Mutating a minibinder against a RimJ/RimL family N-acetyltransferase

The target is a RimJ/RimL family protein N-acetyltransferase from Saccharibacillus.

Target sequence: MFVLPLKESVFLKPLRVGHARELFELVDGSRSTLQPWLPWIGQMQEIEDAEMFIANTVRLYADHDAVTAGLWEGERLTGVIGFHEINWRSLSTQIGYWLGSDFEGRGLMTLAARAFVDHAFVELGLHRMEIRCATHNSRSRGVPERLGFLLEGVLRQAERLDDGYVDHAVYGLLAEEWSAKRPLL

Starting minibinder sequence: MIEIETQPLFVENADGELLVAIVVKITYTVGGLPRKEYDLQLFRITEEEMEAILRAYPDAKFYR

The two are predicted to dock like this:
């Protein structure tokens, strides 16, 4: 897995176990904005939990099951983006992402997601990308909307969060749609 | 049917300590549909232990 420059001083780089402190501190400083949407946040309480998280992402990459990258600005970790478990029979996967609270509202995740979509279709040869967002998470929904994903439907009560069940908006994008769009972007 | 796979890999923590990640992937079938579960453990190891693991798993990779 290689470094993907996105713009001056902003790039995607694989997480390594040596980054556990940076990941933990980003999560710990962002719990109030992340906890409502990400059920695993409460499970990351110590740096060792971040080490285990990163080691598992490295394992999934080694097995060709997933790809996880840190979104870096200089030496600062600002967020994480990754493919969920890749379905190699259907050539499909789902993108998940989050930003630390201090880094929201700057277009960083759209920039990262564009690069991840391009990598999936061009380098991995996938056919379909999917993004699921809680229907009331307007910030998260903006990413697939800006990238030209098609809203394909709403899955009712698809996820149980701390405050109850939420609906998921399901966004899909096909390789041929991305290929036609790339020269114009 | 239950299938269990073990694949070691090596990582390095922030203090430069050598670790092996032992991953157990459990695959089984419910109603004809495959299911997966994962268990991952990290162990601090010596260079001699890494060499022994590489003799058993020569394709194991190191992610620094």
């Amino acid at each position: 897995m290689f470094v993907l420059p996105l713009k001056e001083s902003v790039f995607l780089k694989p997480l390594r176990v040596g980054h556990a402190r940076e990941l933990f501190e980003l999560v710990d400083g962002s719990r109030s904005t992340l906890q409502p949407w990400l059920p695993w946040i409460g499970q990351m309480q110590e740096i060792e939990d971040a080490e285990m998280f990163i080691a598992n992402t490295v394992r999934l990459y080694a097995d060709h099951d997933a790809v996880t990258a840190g979104l870096w600005e200089g030496e600062r970790l600002t967020g994480v983006i990754g493919f969920h478990e890749i379905n190699w029979r259907s050539l499909s996967t789902q993108i998940g992402y989050w930003l630390g609270s201090d880094f929201e509202g700057r277009g960083l995740m759209t920039l990262a997601a564009r690069a991840f979509v391009d990598h999936a279709f061009v380098e991995l040869g996938l056919h379909r990308m999917e993004i699921r967002c809680a229907t009331h998470n307007s910030r998260s929904r903006g990413v697939p909307e800006r990238l030209g994903f098609l809203l394909e439907g709403v899955l009712r009560q698809a996820e149980r969060l701390d405050d109850g069940y939420v609906d998921h908006a399901v966004y899909g994008l096909l390789a041929e749609e991305w290929s036609a769009k790339r020269p114009l972007l | 049917m239950i299938e269990i796979e073990t694949q070691p890999l090596f990582v390095e923590n922030a203090d430069g300590e050598l670790l092996v990640a032992i991953v157990v992937k459990i695959t089984y079938t419910v109603g004809g549909l495959p299911r997966k579960e994962y268990d991952l453990q990290l162990f601090r190891i010596t260079e001699e232990e890494m060499e022994a693991i590489l003799r058993a798993y020569p394709d194991a990779k190191f992610y620094r």

Every structure described here, and every gain, loss or lack of change, is estimated by computation rather than measured.

1. The mutation E12->R, in the binder's first strand, gives a large predicted loss relative to the starting design. E12 forms a backbone-to-backbone hydrogen bond with target G18, whereas the arginine variant cannot be placed on the target with confidence. Arginine has the same backbone groups, so that bond does not explain the result, although the reversal of charge may play a part. The starting sequence remains the working design.

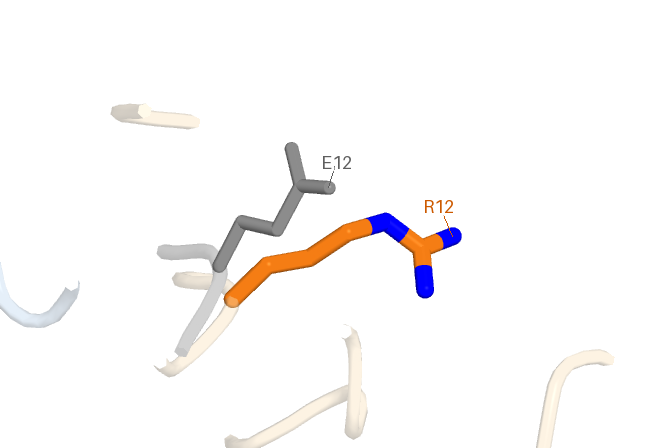
The site of E12->R, with no target residue near enough to draw; close-ups show the old side chain in gray, the new one in orange and target residues in blue. Only one of the repeated predictions is pictured each time, with dashes for its possible hydrogen bonds; the text counts only contacts that most of the models share.

2. In the third strand, Y38->K leaves predicted binding about the same. The tyrosine rests against target R59, while the lysine finds no lasting partner. Elsewhere, binder T6 and the backbone of binder Q7 gain hydrogen bonds to target R59, and binder L42 loses contact with target E51. These changes may roughly cancel, and the working design keeps Y38.

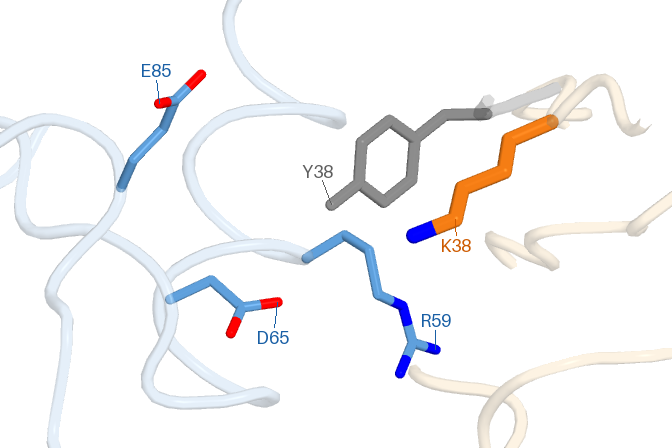
The mutation Y38->K, shown with target R59, D65 and E85.

3. The first-strand mutation V11->F is predicted to improve binding. Valine touches only target V17, but phenylalanine also reaches A55 and V58 on a target helix. The larger ring probably covers this nonpolar patch more fully, shielding it from water. Binder N13 also gains a hydrogen bond to target E51, while binder L40 loses contact with target A55, and binder Y63 with target Y61 and A62. F11 enters the working design.

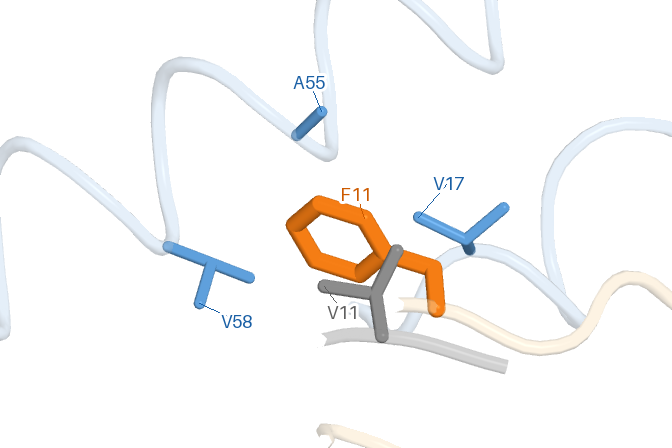
The mutation V11->F beside target V17, A55 and V58.

4. With L40->Y, in the third strand, the modelled interface deteriorates sharply. Leucine lies against M52 and N56 of the target helix, and the tyrosine variant has no reliable binding arrangement. A plausible reading is that a rigid ring ending in a hydroxyl fits poorly between strand and helix. The working design retains L40.

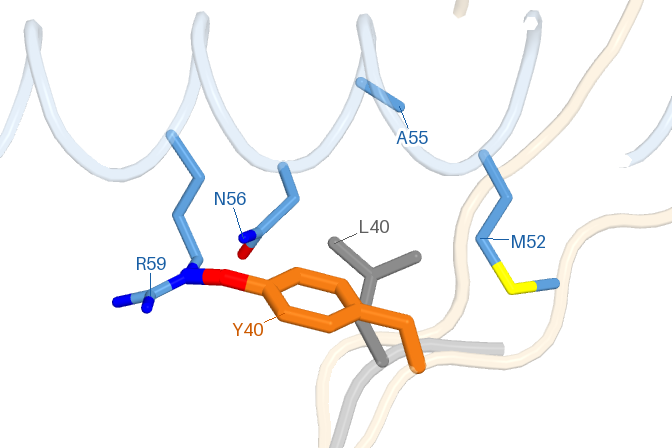
The mutation L40->Y with target M52, A55, N56 and R59.

5. A variant combining N13->Y in the first strand with L40->N in the third comes out far behind in the prediction. In the working design, N13 hydrogen bonds to target E51 and L40 meets target M52 and N56; the variant's position is too uncertain to assign contacts. Asparagine is close to leucine in size, but its amide is costly to bury without hydrogen bond partners, and tyrosine may be unable to reproduce the bond made by N13. Either mutation could be responsible, and neither is kept.

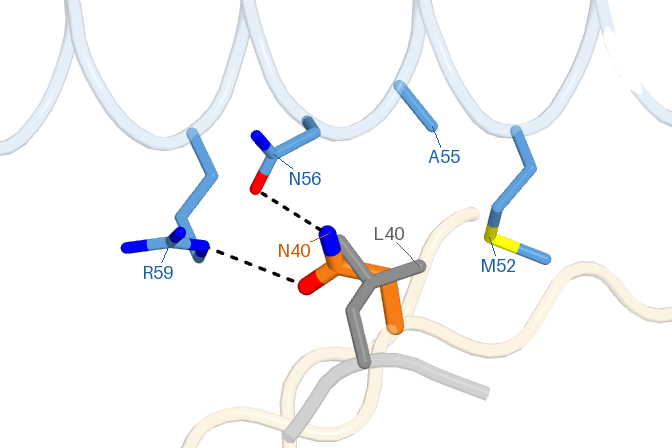
The mutation L40->N with target M52, A55, N56 and R59.

6. Together, N13->R and the third-strand mutation L42->Y are computed to be strongly unfavorable. Beforehand, N13 bonds to target E51 and L42 sits against target E51 and M52. Afterward, no dependable complex emerges. Arginine might seem a natural partner for glutamate, but complementary charges help only when the geometry lets them meet, and the tyrosine may crowd the helix. The two effects cannot be separated, and the working design is unchanged.

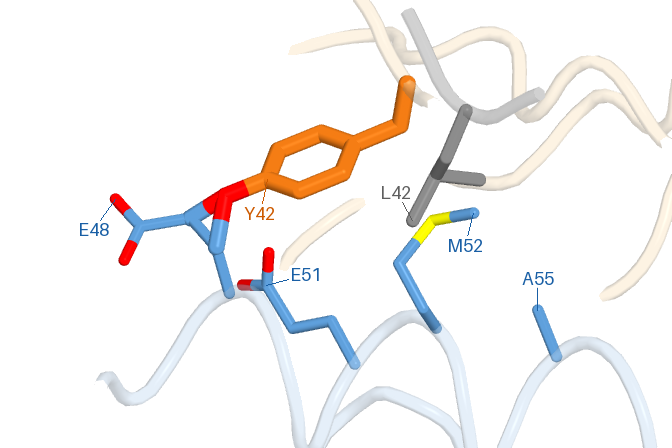
The mutation L42->Y near target E48, E51, M52 and A55.

7. The mutation L40->M yields a predicted gain. Methionine preserves leucine's contacts with target M52 and N56 and adds target A55. Its unbranched, flexible, nonpolar side chain can probably follow the helix surface more closely. This reading also fits the losses with rigid tyrosine and, less directly, with polar asparagine at the same position. M40 joins F11 in the working design.

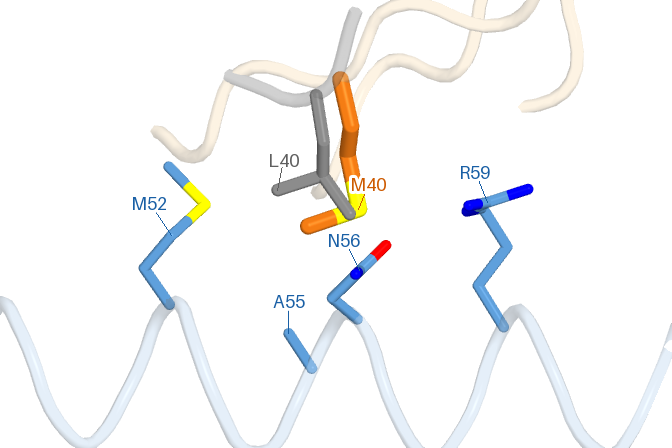
The mutation L40->M with target M52, A55, N56 and R59.

8. The variant carrying Y38->V comes out ahead in the prediction. Both tyrosine and valine lean on target R59, so the contacts alone do not explain the difference. Valine branches at its beta carbon and is well suited to strands, so it may support the binder's sheet while keeping a contact that lysine gave up. V38 is carried forward.

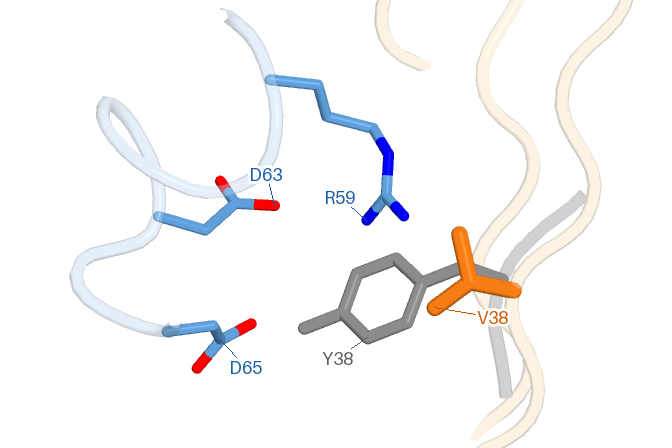
The mutation Y38->V, shown with target R59, D63 and D65.

9. Pairing E12->D with M40->E is predicted to impair binding severely. In the current working design, E12 only grazes target V17 and G18, while M40 is modelled against target A55 and N56. The variant cannot be docked with any certainty. Glutamate resembles methionine in length but brings a charge to a site that has favored nonpolar side chains, which is a likely cost. Position 12 has already proved sensitive on its own, however, so the aspartate may contribute. Both mutations are dropped.

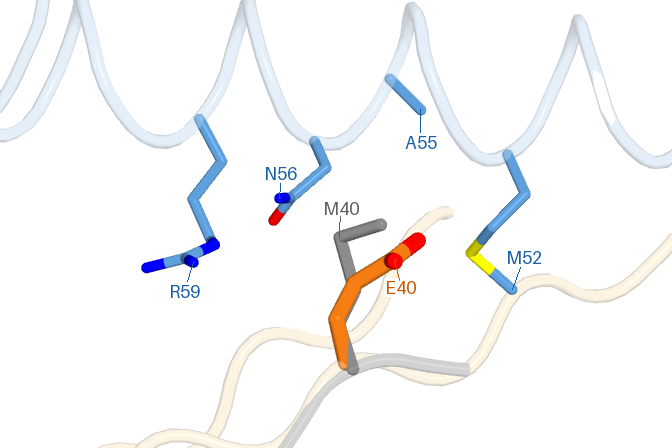
The mutation M40->E, with the variant superimposed on the earlier design's pose, beside target M52, A55, N56 and R59.

10. The loop mutation A14->L, made together with L42->Y, produces a large predicted loss. A14 originally sits against target G18, and L42 against target E51, M52 and A55. With both side chains enlarged, the prediction settles on no trustworthy placement. Tyrosine at position 42 is common to this variant and variant 6, which casts suspicion on it, but neither tests it alone, and leucine could also crowd the target loop. The working design keeps A14 and L42.

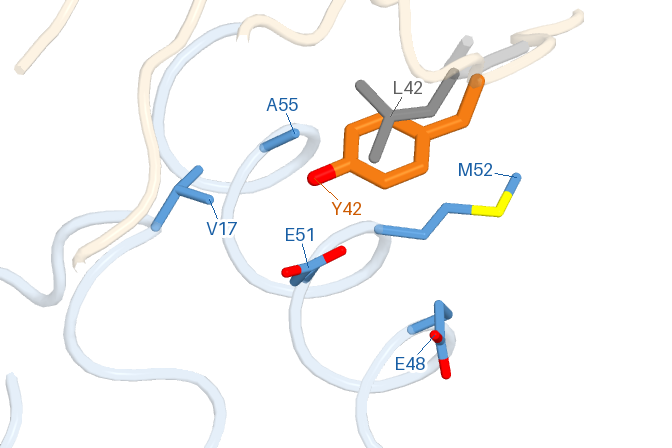
The mutation L42->Y with target V17, E48, E51, M52 and A55.

11. When M1->G at the amino terminus accompanies L9->M in the first strand, the modelled interface improves. Position 1 has no persistent contact with the target in either form. L9 touches target R59, whereas M9 spans target V58 and R59, and binder M40 regains contact with target M52. The longer reach of methionine, onto valine and probably the hydrocarbon portion of arginine, is the more direct explanation, though an effect of the glycine cannot be excluded. Both mutations pass into the working design.

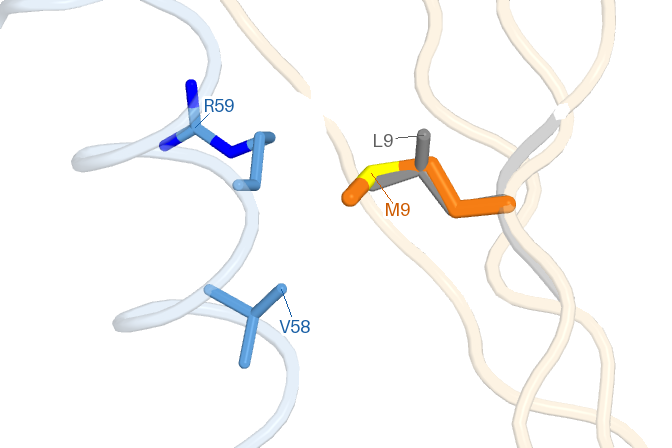
The mutation L9->M beside target V58 and R59.

12. The combination of M9->Y and V38->Y is computed to be highly unfavorable. Y9 stays against target R59 and hydrogen bonds to target D63, but gives up target V58. Y38 also keeps contact with target R59 and adds a hydrogen bond to target D65. Meanwhile, binder K25 loses its salt bridge to target D63. New hydrogen bonds must compete with water, and here they apparently do not repay the lost packing and charge pairing. The variant also reverses the favorable mutation of variant 8, so Y9 cannot take all the blame. M9 and V38 stay.

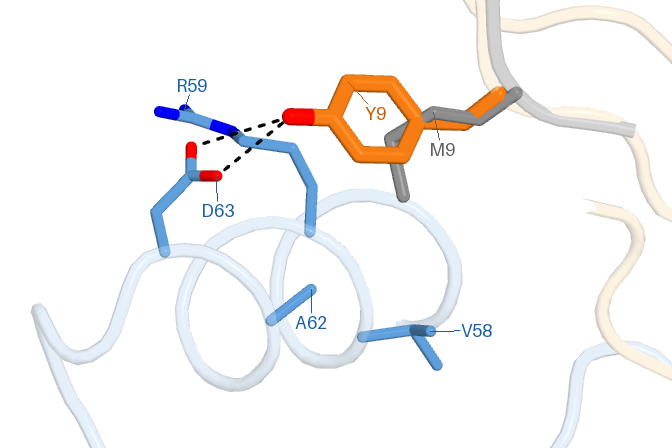
The mutation M9->Y with target V58, R59, A62 and D63.

13. A variant with M9->A and the carboxy-terminal mutation R64->V comes out far behind in the prediction. Alanine loses methionine's contacts with target V58 and R59, while position 64 only brushes target R16 before and after. Binder V38 also parts from target R59, although binder K36 gains a salt bridge to target D65. Reduced packing around target V58 and R59 is the likelier cause, but removal of the arginine's charge may matter too. Neither mutation is adopted.

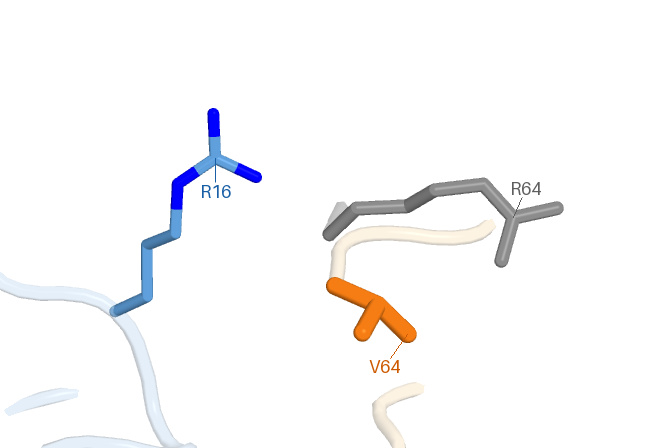
The mutation R64->V next to target R16.

14. The loop mutation A14->G is computed to be about neutral. Alanine rests on target G18, and glycine makes only a glancing contact there. The methyl group therefore seems to contribute little, even though it lies at the interface. The working design retains A14.

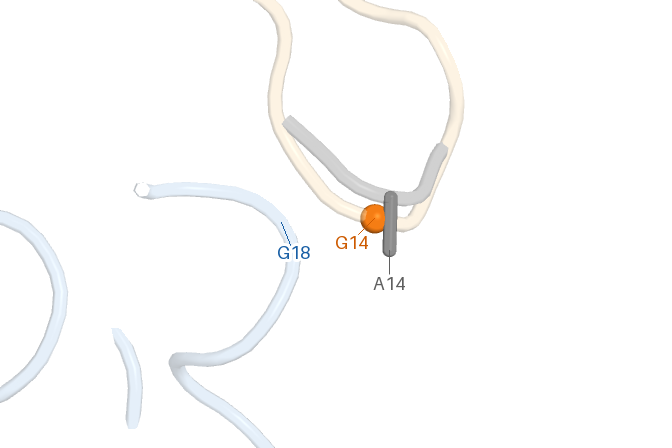
The mutation A14->G next to target G18.

15. With R35->K, in the third strand, the modelled interface is essentially unchanged. Neither side chain engages the target consistently, and the mutation preserves a positive charge on a long, flexible chain, which probably explains the tolerance. R35 stays in the working design.

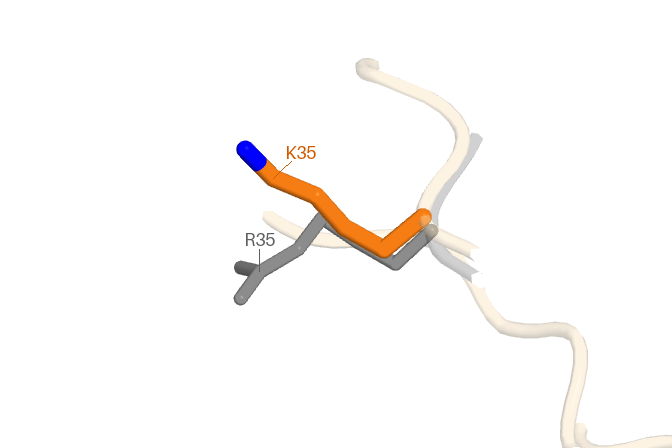
The site of R35->K, with no target residue close enough to be shown.

16. The variant F43->Y, also in the third strand, comes out level in the prediction. Neither ring makes a stable contact with the target. Successive side chains in a strand point to opposite faces, so position 43 probably faces away from the surface that binder L42 touches. The working design keeps F43.

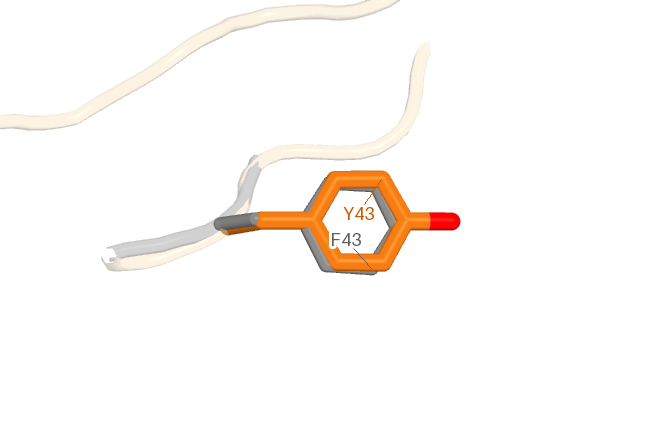
The site of F43->Y, with no target residue within drawing distance.

17. In the second strand, K25->Y brings no appreciable predicted change. Lysine forms a salt bridge with target D63, whereas tyrosine lies against the same aspartate and hydrogen bonds to it. Binder M40 also loses contact with target M52. One way of engaging the aspartate appears able to stand in for the other, and the working design retains K25.

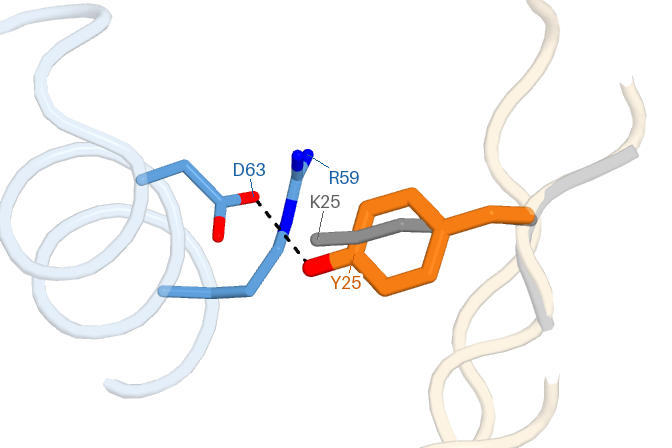
The mutation K25->Y beside target R59 and D63.

The best design overall is variant 11, which carries M1->G, L9->M, V11->F, Y38->V and L40->M. It comes out far ahead of the starting design in the prediction, and its interface is modelled with confidence.

Final minibinder sequence: GIEIETQPMFFENADGELLVAIVVKITYTVGGLPRKEVDMQLFRITEEEMEAILRAYPDAKFYR

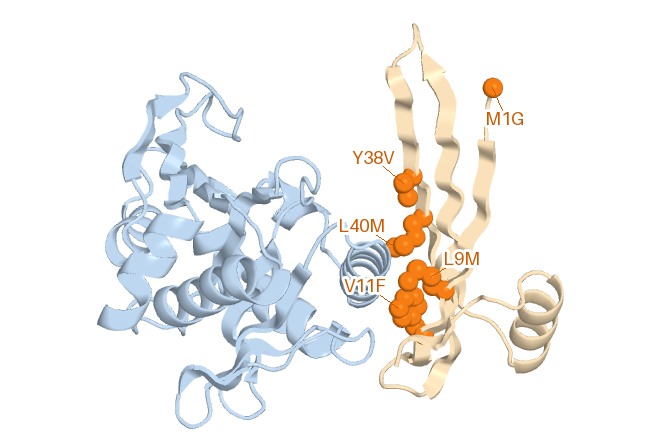
The whole final complex, with the target in pale blue, the binder in pale orange and the side chains that differ from the start as orange spheres.

The predictions favor a binder that lays nonpolar side chains from its sheet along the target's helical surface between E48 and D63, and reaches the neighboring target loop at V17 and G18. In the binder's first strand, they favor phenylalanine at position 11 to cover target V17, A55 and V58, and probably methionine at position 9 to span target V58 and R59. In the third strand, they favor flexible methionine at position 40 against target M52, A55 and N56, and compact valine at position 38 against target R59. Binder L42 on target E51, M52 and A55, binder V23 on target R59 and binder Y63 on target V58 extend this packing.

Polar contacts flank the nonpolar center in the final model. At one end, binder R44 forms salt bridges with target E48 and E51, and binder N13 hydrogen bonds to target E51, though no variant isolates the value of either residue. At the other, position 25 engages target D63 about equally well with lysine or tyrosine. Conservative mutations at binder positions 14, 35 and 43 make little predicted difference.

The clearest things to avoid are tyrosine at binder position 40 and arginine at position 12, each of which gives a large predicted loss on its own. With less certainty, because the evidence comes from paired mutations, the predictions also disfavor polar or charged residues at position 40, tyrosine at position 42, and alanine or tyrosine at position 9. On this surface they generally favor a well-fitted nonpolar side chain over a hydrogen bond or salt bridge gained at the expense of packing.